# Mutating a minibinder against the regulatory protein ArsR

The target is the regulatory protein ArsR from Pseudomonadota, possibly a single domain of it.

Target sequence: MSELDTLLEQVSGYFAVLSEPTRLKIIHALCNGEKSVNDIVEEVDSTQSNISRHLNLMYRAGVLQRRKEGTLVLYQVKEPTVVELCRTVCVHVAAKLDTVPVDSRQLPDFFKQP

Starting binder sequence: SSELNRLARELRRLAREIKRALRENASLREIRRLVHEFLSTYREFLRVYRASGGDFSPEDMYSIVGMSSSEFFGALVLAQALAIVLDQILDN

All structures and binding effects described here are computed predictions, not measurements.

1. Q: Does the binder's Leu76Arg variant lose affinity for the target? A: Yes, a large loss is predicted. Leu76, on binder helix 4, rests against target Thr88. With arginine there, the complex cannot be modelled reliably, so the new contacts are unknown. A long, charged side chain probably fits poorly where a hydrophobic one sits against the target.

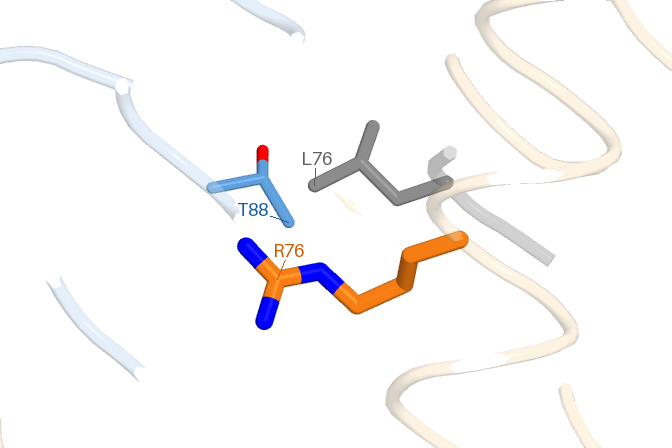
Leu76Arg beside target Thr88, with the old side chain in gray, the new one in orange and the target residue in blue. The close-ups each come from a single predicted structure, whose polar contacts are dashed; a bond that most other predictions lack is treated as absent in the text.

2. Q: If Gln80Tyr+Ala83Tyr were the only difference from the best design so far, would binding remain the same? A: Yes, predicted binding is about the same. On helix 4, Gln80 lies against target Thr81, Glu84 and Leu85 and hydrogen-bonds to Thr88. Tyr80 touches the same residues but bonds to Glu84 instead. Tyr83 reaches target Glu79 and Thr81, where alanine has no stable contact, while binder Ile84 and Ile89 pick up target Glu79 and Gln10, respectively. The added contacts bring no net benefit, and the candidate is set aside.

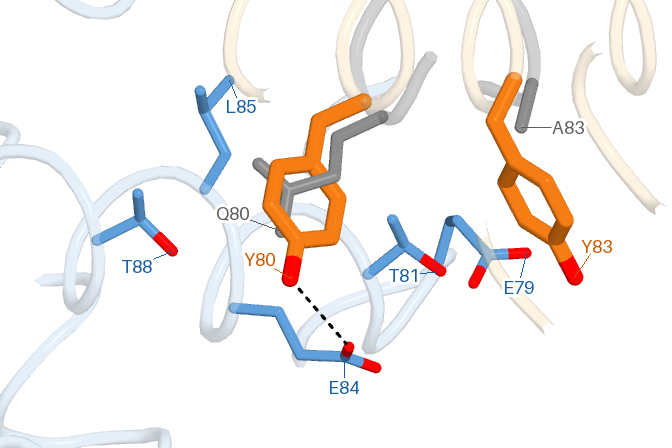
Gln80Tyr+Ala83Tyr with target Glu79, Thr81, Glu84, Leu85 and Thr88.

3. Q: Is binding to the target enhanced by Ser52Gln+Gln80Leu? A: No, predicted binding is diminished. Ser52, on helix 2, has no lasting contact with the target, and the candidate's placement is too uncertain to reveal new ones. Leucine cannot make Gln80's hydrogen bond to target Thr88, which may contribute, but the effects of the two mutations cannot be separated.

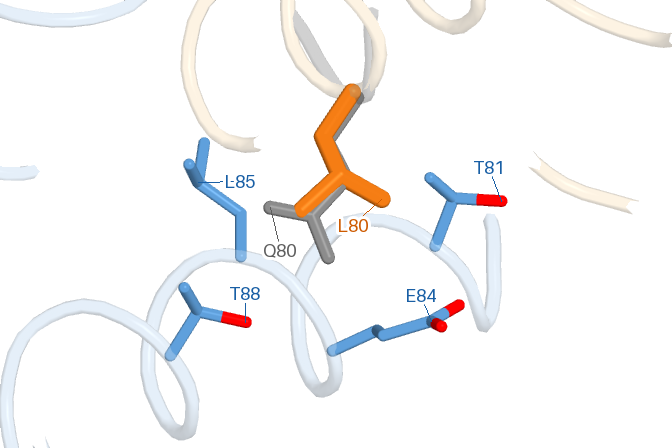
Gln80Leu with target Thr81, Glu84, Leu85 and Thr88.

4. Q: Does the Leu76Lys+Ile89Phe variant lose affinity? A: Yes, predicted affinity falls sharply, and no dependable bound structure emerges. Before mutation, Leu76 meets target Thr88, while Ile89, farther along helix 4, only grazes target Leu7 and Gln10. The resemblance to Leu76Arg suggests that positive charge is unwelcome at position 76, though Phe89 may share the blame.

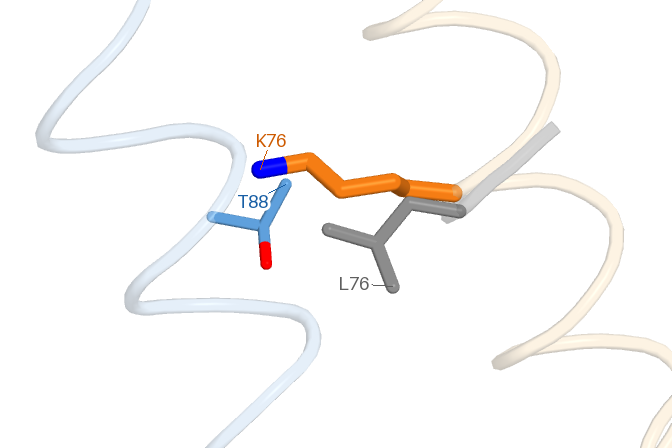
Leu76Lys beside target Thr88.

5. Q: If Phe56Tyr+Gln80Glu were the only change, would binding remain the same? A: No, it is predicted to decrease. Phe56, in a binder loop, lies against target Arg87 and Val91, and tyrosine adds a hydroxyl there. Glu80 would put a negative charge near target Glu84. Repulsion is plausible, but with paired mutations and no trustworthy model of the complex, the cause stays open.

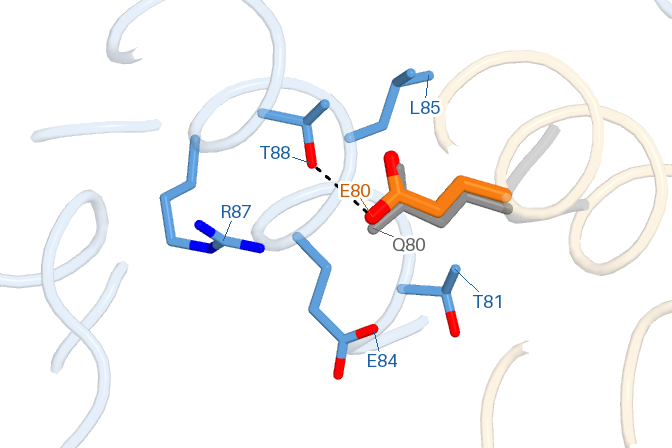
Gln80Glu with target Thr81, Glu84, Leu85, Arg87 and Thr88.

6. Q: Is binding enhanced by Gln80Phe? A: No, predicted binding is essentially unaltered. The ring keeps glutamine's contacts with target Thr81, Glu84 and Leu85 but gives up the hydrogen bond to Thr88. Its broad surface may make up for the missing bond. The binder retains Gln80.

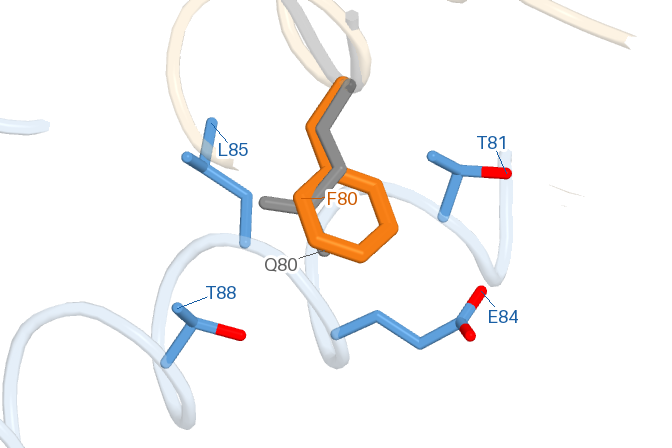
Gln80Phe with target Thr81, Glu84, Leu85 and Thr88.

7. Q: Does the Arg50Gln+Gln88Met variant lose affinity? A: No, predicted affinity is preserved. On helix 2, Gln50 removes a positive charge near target Arg87 and makes no stable contact itself. On helix 4, Met88 trades a hydrogen bond to the backbone of target Gly62 for packing against Tyr14. Binder Ile89 also settles against target Gln10. Gains and losses may cancel, and the starting binder remains the best design so far.

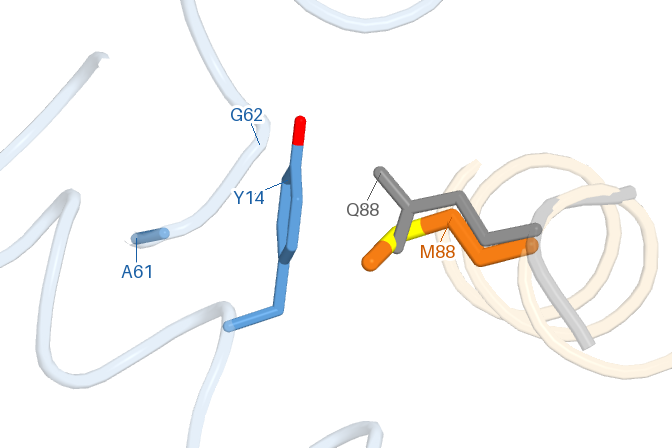
Gln88Met with target Tyr14, Ala61 and Gly62.

8. Q: If Asn25Glu+Ala83Tyr were the only difference from the best design so far, would binding remain the same? A: No, it is predicted to increase. Loop residue 25 goes from brushing target Leu4 to resting against it, and Tyr83 covers target Glu79 and Thr81, which alanine does not engage. Binder Gln80 adds a hydrogen bond to target Glu84, and binder Ile89 meets target Gln10. The larger side chains seem to extend the interface, though neither can take sole credit. Both mutations are carried forward.

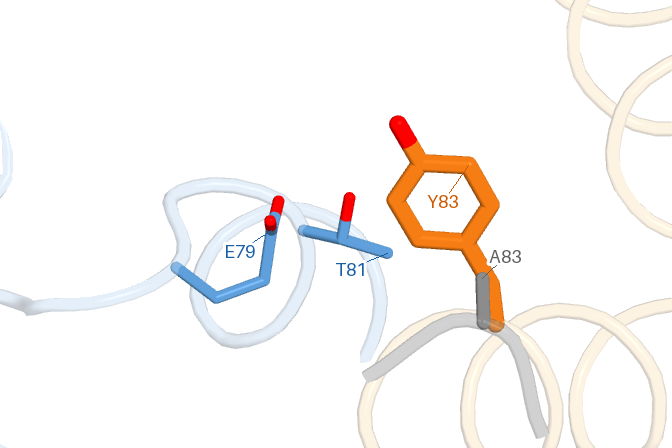
Ala83Tyr with target Glu79 and Thr81.

9. Q: Is binding enhanced by adding Tyr42Arg? A: No, it is diminished in the prediction. Tyr42, on helix 2, lightly touches target Glu84 and Thr88. Arginine might seem a natural partner for that glutamate, yet it makes no lasting contact. Binder Arg43 also loses its salt bridge to target Glu84 and its hydrogen bond to Thr81, and binder Gln80 loses its bond to Glu84. Tyrosine may help hold these neighbours in place.

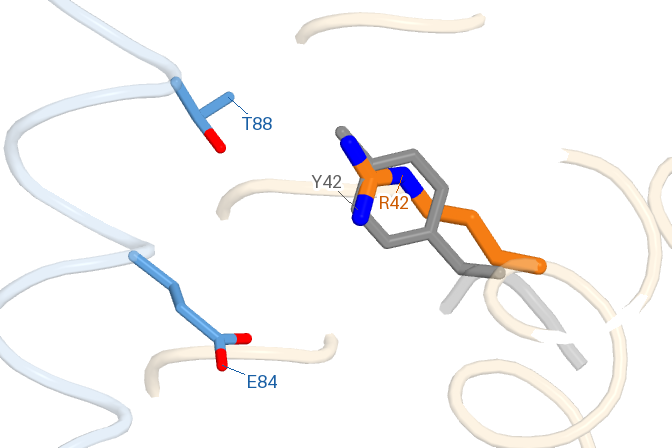
Tyr42Arg with target Glu84 and Thr88.

10. Q: Does the Arg43Tyr+Phe73Lys variant lose affinity? A: Yes, the computed loss is large, and the binder cannot be placed with any certainty. Tyrosine cannot reproduce Arg43's salt bridge to target Glu84. Lysine puts a charge on helix 4 where Phe73 covers target Thr88, Val89 and His92. Either mutation, or both, could be responsible.

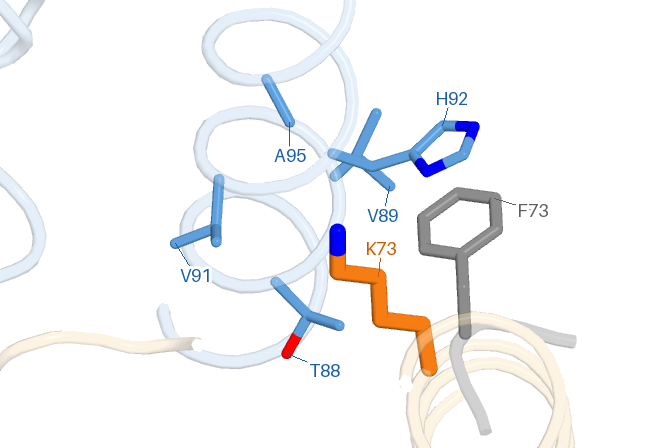
Phe73Lys with target Thr88, Val89, Val91, His92 and Ala95.

11. Q: If Phe56Glu+Glu59Arg were the only change, would binding remain the same? A: No, modelled binding increases. Position 56 exchanges packing against target Val91 for a salt bridge with Arg87. On helix 3, Glu59 skims target Ala95, whereas Arg59 skims Asp98. Better charge matching probably outweighs two losses, binder Glu25's packing against target Leu4 and binder Gln88's bond to the target Gly62 backbone. The mutations are tested only as a pair, and both are kept.

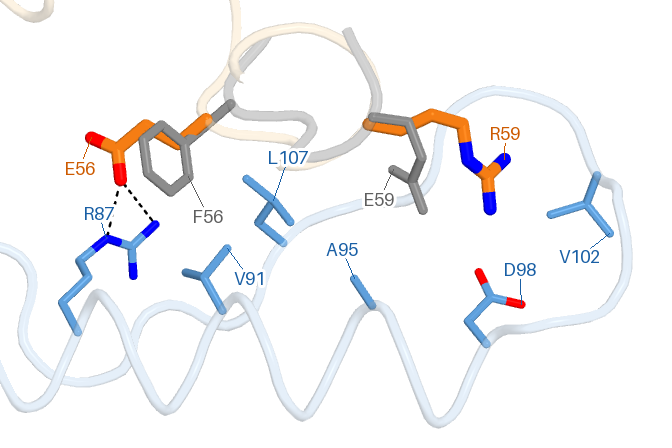
Phe56Glu+Glu59Arg with target Arg87, Val91, Ala95, Asp98, Val102 and Leu107.

12. Q: Is binding enhanced by Ala81Gly? A: No, it is predicted to be essentially unchanged. Ala81, on helix 4, sits against target Phe15, while glycine only brushes Val11 and Phe15. New packing may compensate, as binder Val77, Glu25 and Arg43 meet target Phe15, Leu4 and Glu84, respectively. The mutation is not kept.

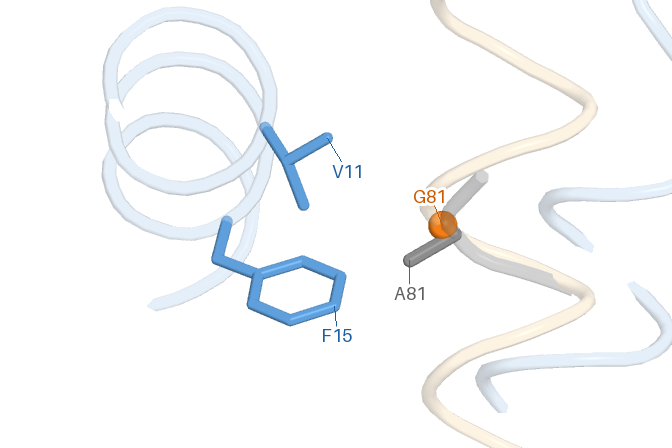
Ala81Gly with target Val11 and Phe15.

13. Q: Does the Phe73Asn variant lose affinity? A: No, computed affinity is about the same. Asparagine loses the ring's contact with target Val89 but still meets Thr88 and His92, adding a hydrogen bond to the histidine. Binder Val77 shifts from target Leu85 to Thr88, and binder Pro58 leaves target Ala95. A neutral polar group can apparently stand in for the ring, but Phe73 stays in the design.

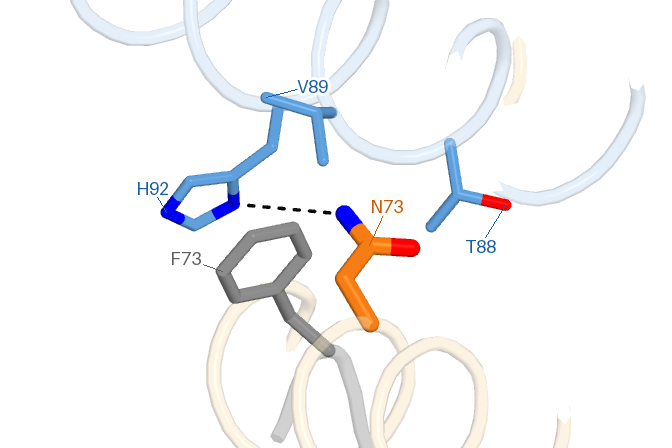
Phe73Asn with target Thr88, Val89 and His92.

14. Q: If Tyr42Gln were the only difference from the best design so far, would binding remain the same? A: No, it is predicted to decrease greatly. Tyr42 now rests against target Glu84, and glutamine finds no stable partner. Binder Arg43 loses its hydrogen bond to target Thr81, binder Glu56 its salt bridge to Arg87, and binder Pro58 its contact with Ala95, although binder Glu25 regains target Leu4. As with Tyr42Arg, the spreading losses suggest that tyrosine supports the surrounding interface.

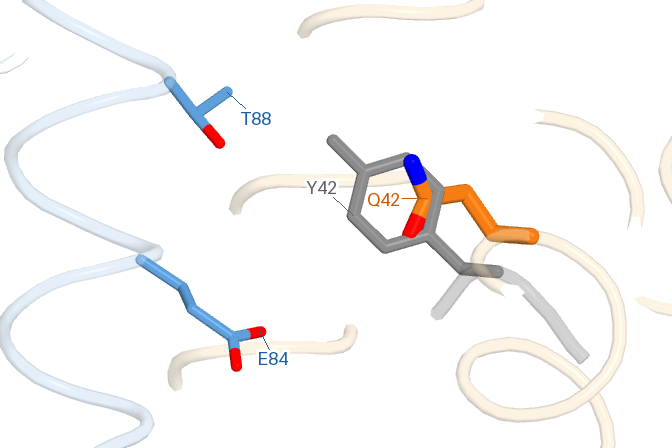
Tyr42Gln with target Glu84 and Thr88.

15. Q: Is binding enhanced by Glu25Asn+Ala81Gly? A: No, predicted binding is diminished. Glu25 grazes target Ser2 and Leu4, and asparagine grazes only Leu4. Gly81 again loosens contact with target Phe15, and binder Tyr83 loses target Glu79. Since Ala81Gly alone is neutral, Glu25 appears to matter, at least alongside Gly81, though its faint contacts do not explain why.

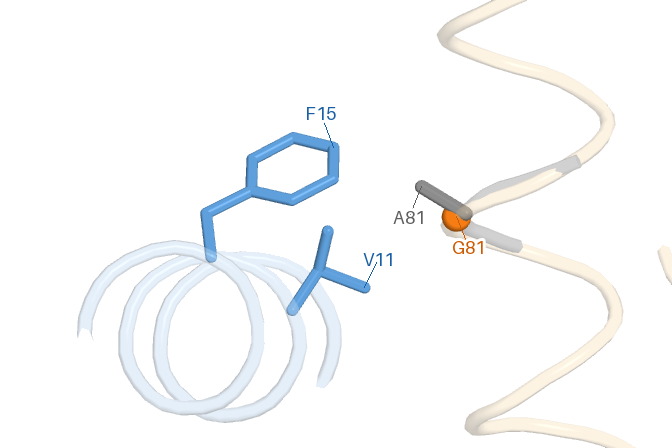
Ala81Gly with target Val11 and Phe15.

16. Q: Does the Ile89Met variant lose affinity? A: No, it gains predicted affinity. Ile89 lies against target Gln10, while methionine reaches both Gln10 and Leu7. Binder Glu25 also packs against target Leu4 again. The longer, unbranched side chain probably fits better along this partly hydrophobic face of the target helix. The mutation is carried forward.

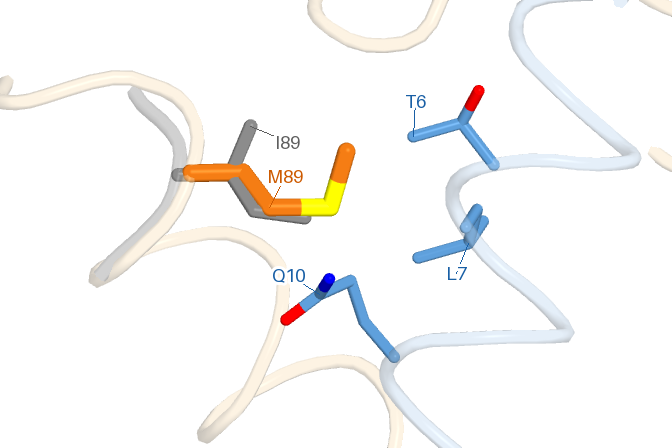
Ile89Met with target Thr6, Leu7 and Gln10.

17. Q: If Gln80Tyr were the only change, would binding remain the same? A: No, it is expected to decrease. Gln80 now hydrogen-bonds to both target Glu84 and Thr88. Tyrosine keeps the Glu84 bond and the packing against Thr81, Glu84 and Leu85, but drops the Thr88 bond. Binder Tyr42 loses target Glu84, while binder Val77 gains target Phe15. Aromatic rings may be tolerated at position 80 in the starting binder because glutamine makes only the Thr88 bond there and is easier to match. Gln80 is retained.

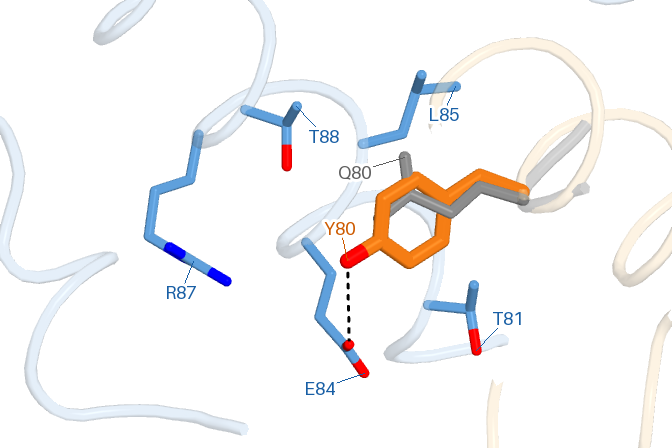
Gln80Tyr with target Thr81, Glu84, Leu85, Arg87 and Thr88.

The best design overall is candidate 16, which carries Asn25Glu+Phe56Glu+Glu59Arg+Ala83Tyr+Ile89Met. It is predicted to bind far better than the starting binder, and its interface is modelled with confidence.

Final binder sequence: SSELNRLARELRRLAREIKRALREEASLREIRRLVHEFLSTYREFLRVYRASGGDESPRDMYSIVGMSSSEFFGALVLAQALYIVLDQMLDN

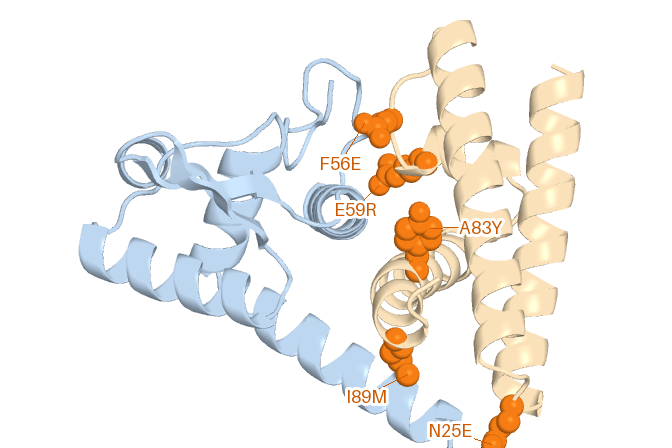
The final complex, with the target in pale blue, the binder in pale orange and the side chains that differ from the start as orange spheres.

The predictions favor a binder whose helix 4 presents a mostly hydrophobic face. Binder Phe73, Leu76 and Val77 cover target Leu85, Thr88, Val89 and His92, while binder Ala81, Leu82, Ile84, Val85 and Leu86 cover a patch that includes target Leu7, Val11, Tyr14 and Phe15. Flexible methionine at position 89 extends that coverage and is the only gain traced to a lone mutation. Asn73 and Gly81 are each tolerated without benefit.

Beside this face, the predictions favor a polar network around target Thr81, Glu84 and Thr88, with a hydrogen-bonding glutamine at binder position 80, a salt-bridging arginine at 43 and a tyrosine at 42 that appears to support them. They also favor two pairs of binder residues: Glu25 with Tyr83, which add packing, and Glu56 with Arg59, which place opposite charges near target Arg87 and Asp98.

The changes to avoid, on these predictions, are positive charge at binder position 76, arginine or glutamine in place of Tyr42, and tyrosine at 80 once glutamine bonds to both its partners. Leucine or glutamate at 80, tyrosine at 43 and lysine at 73 are also suspect, although each appears only alongside another mutation.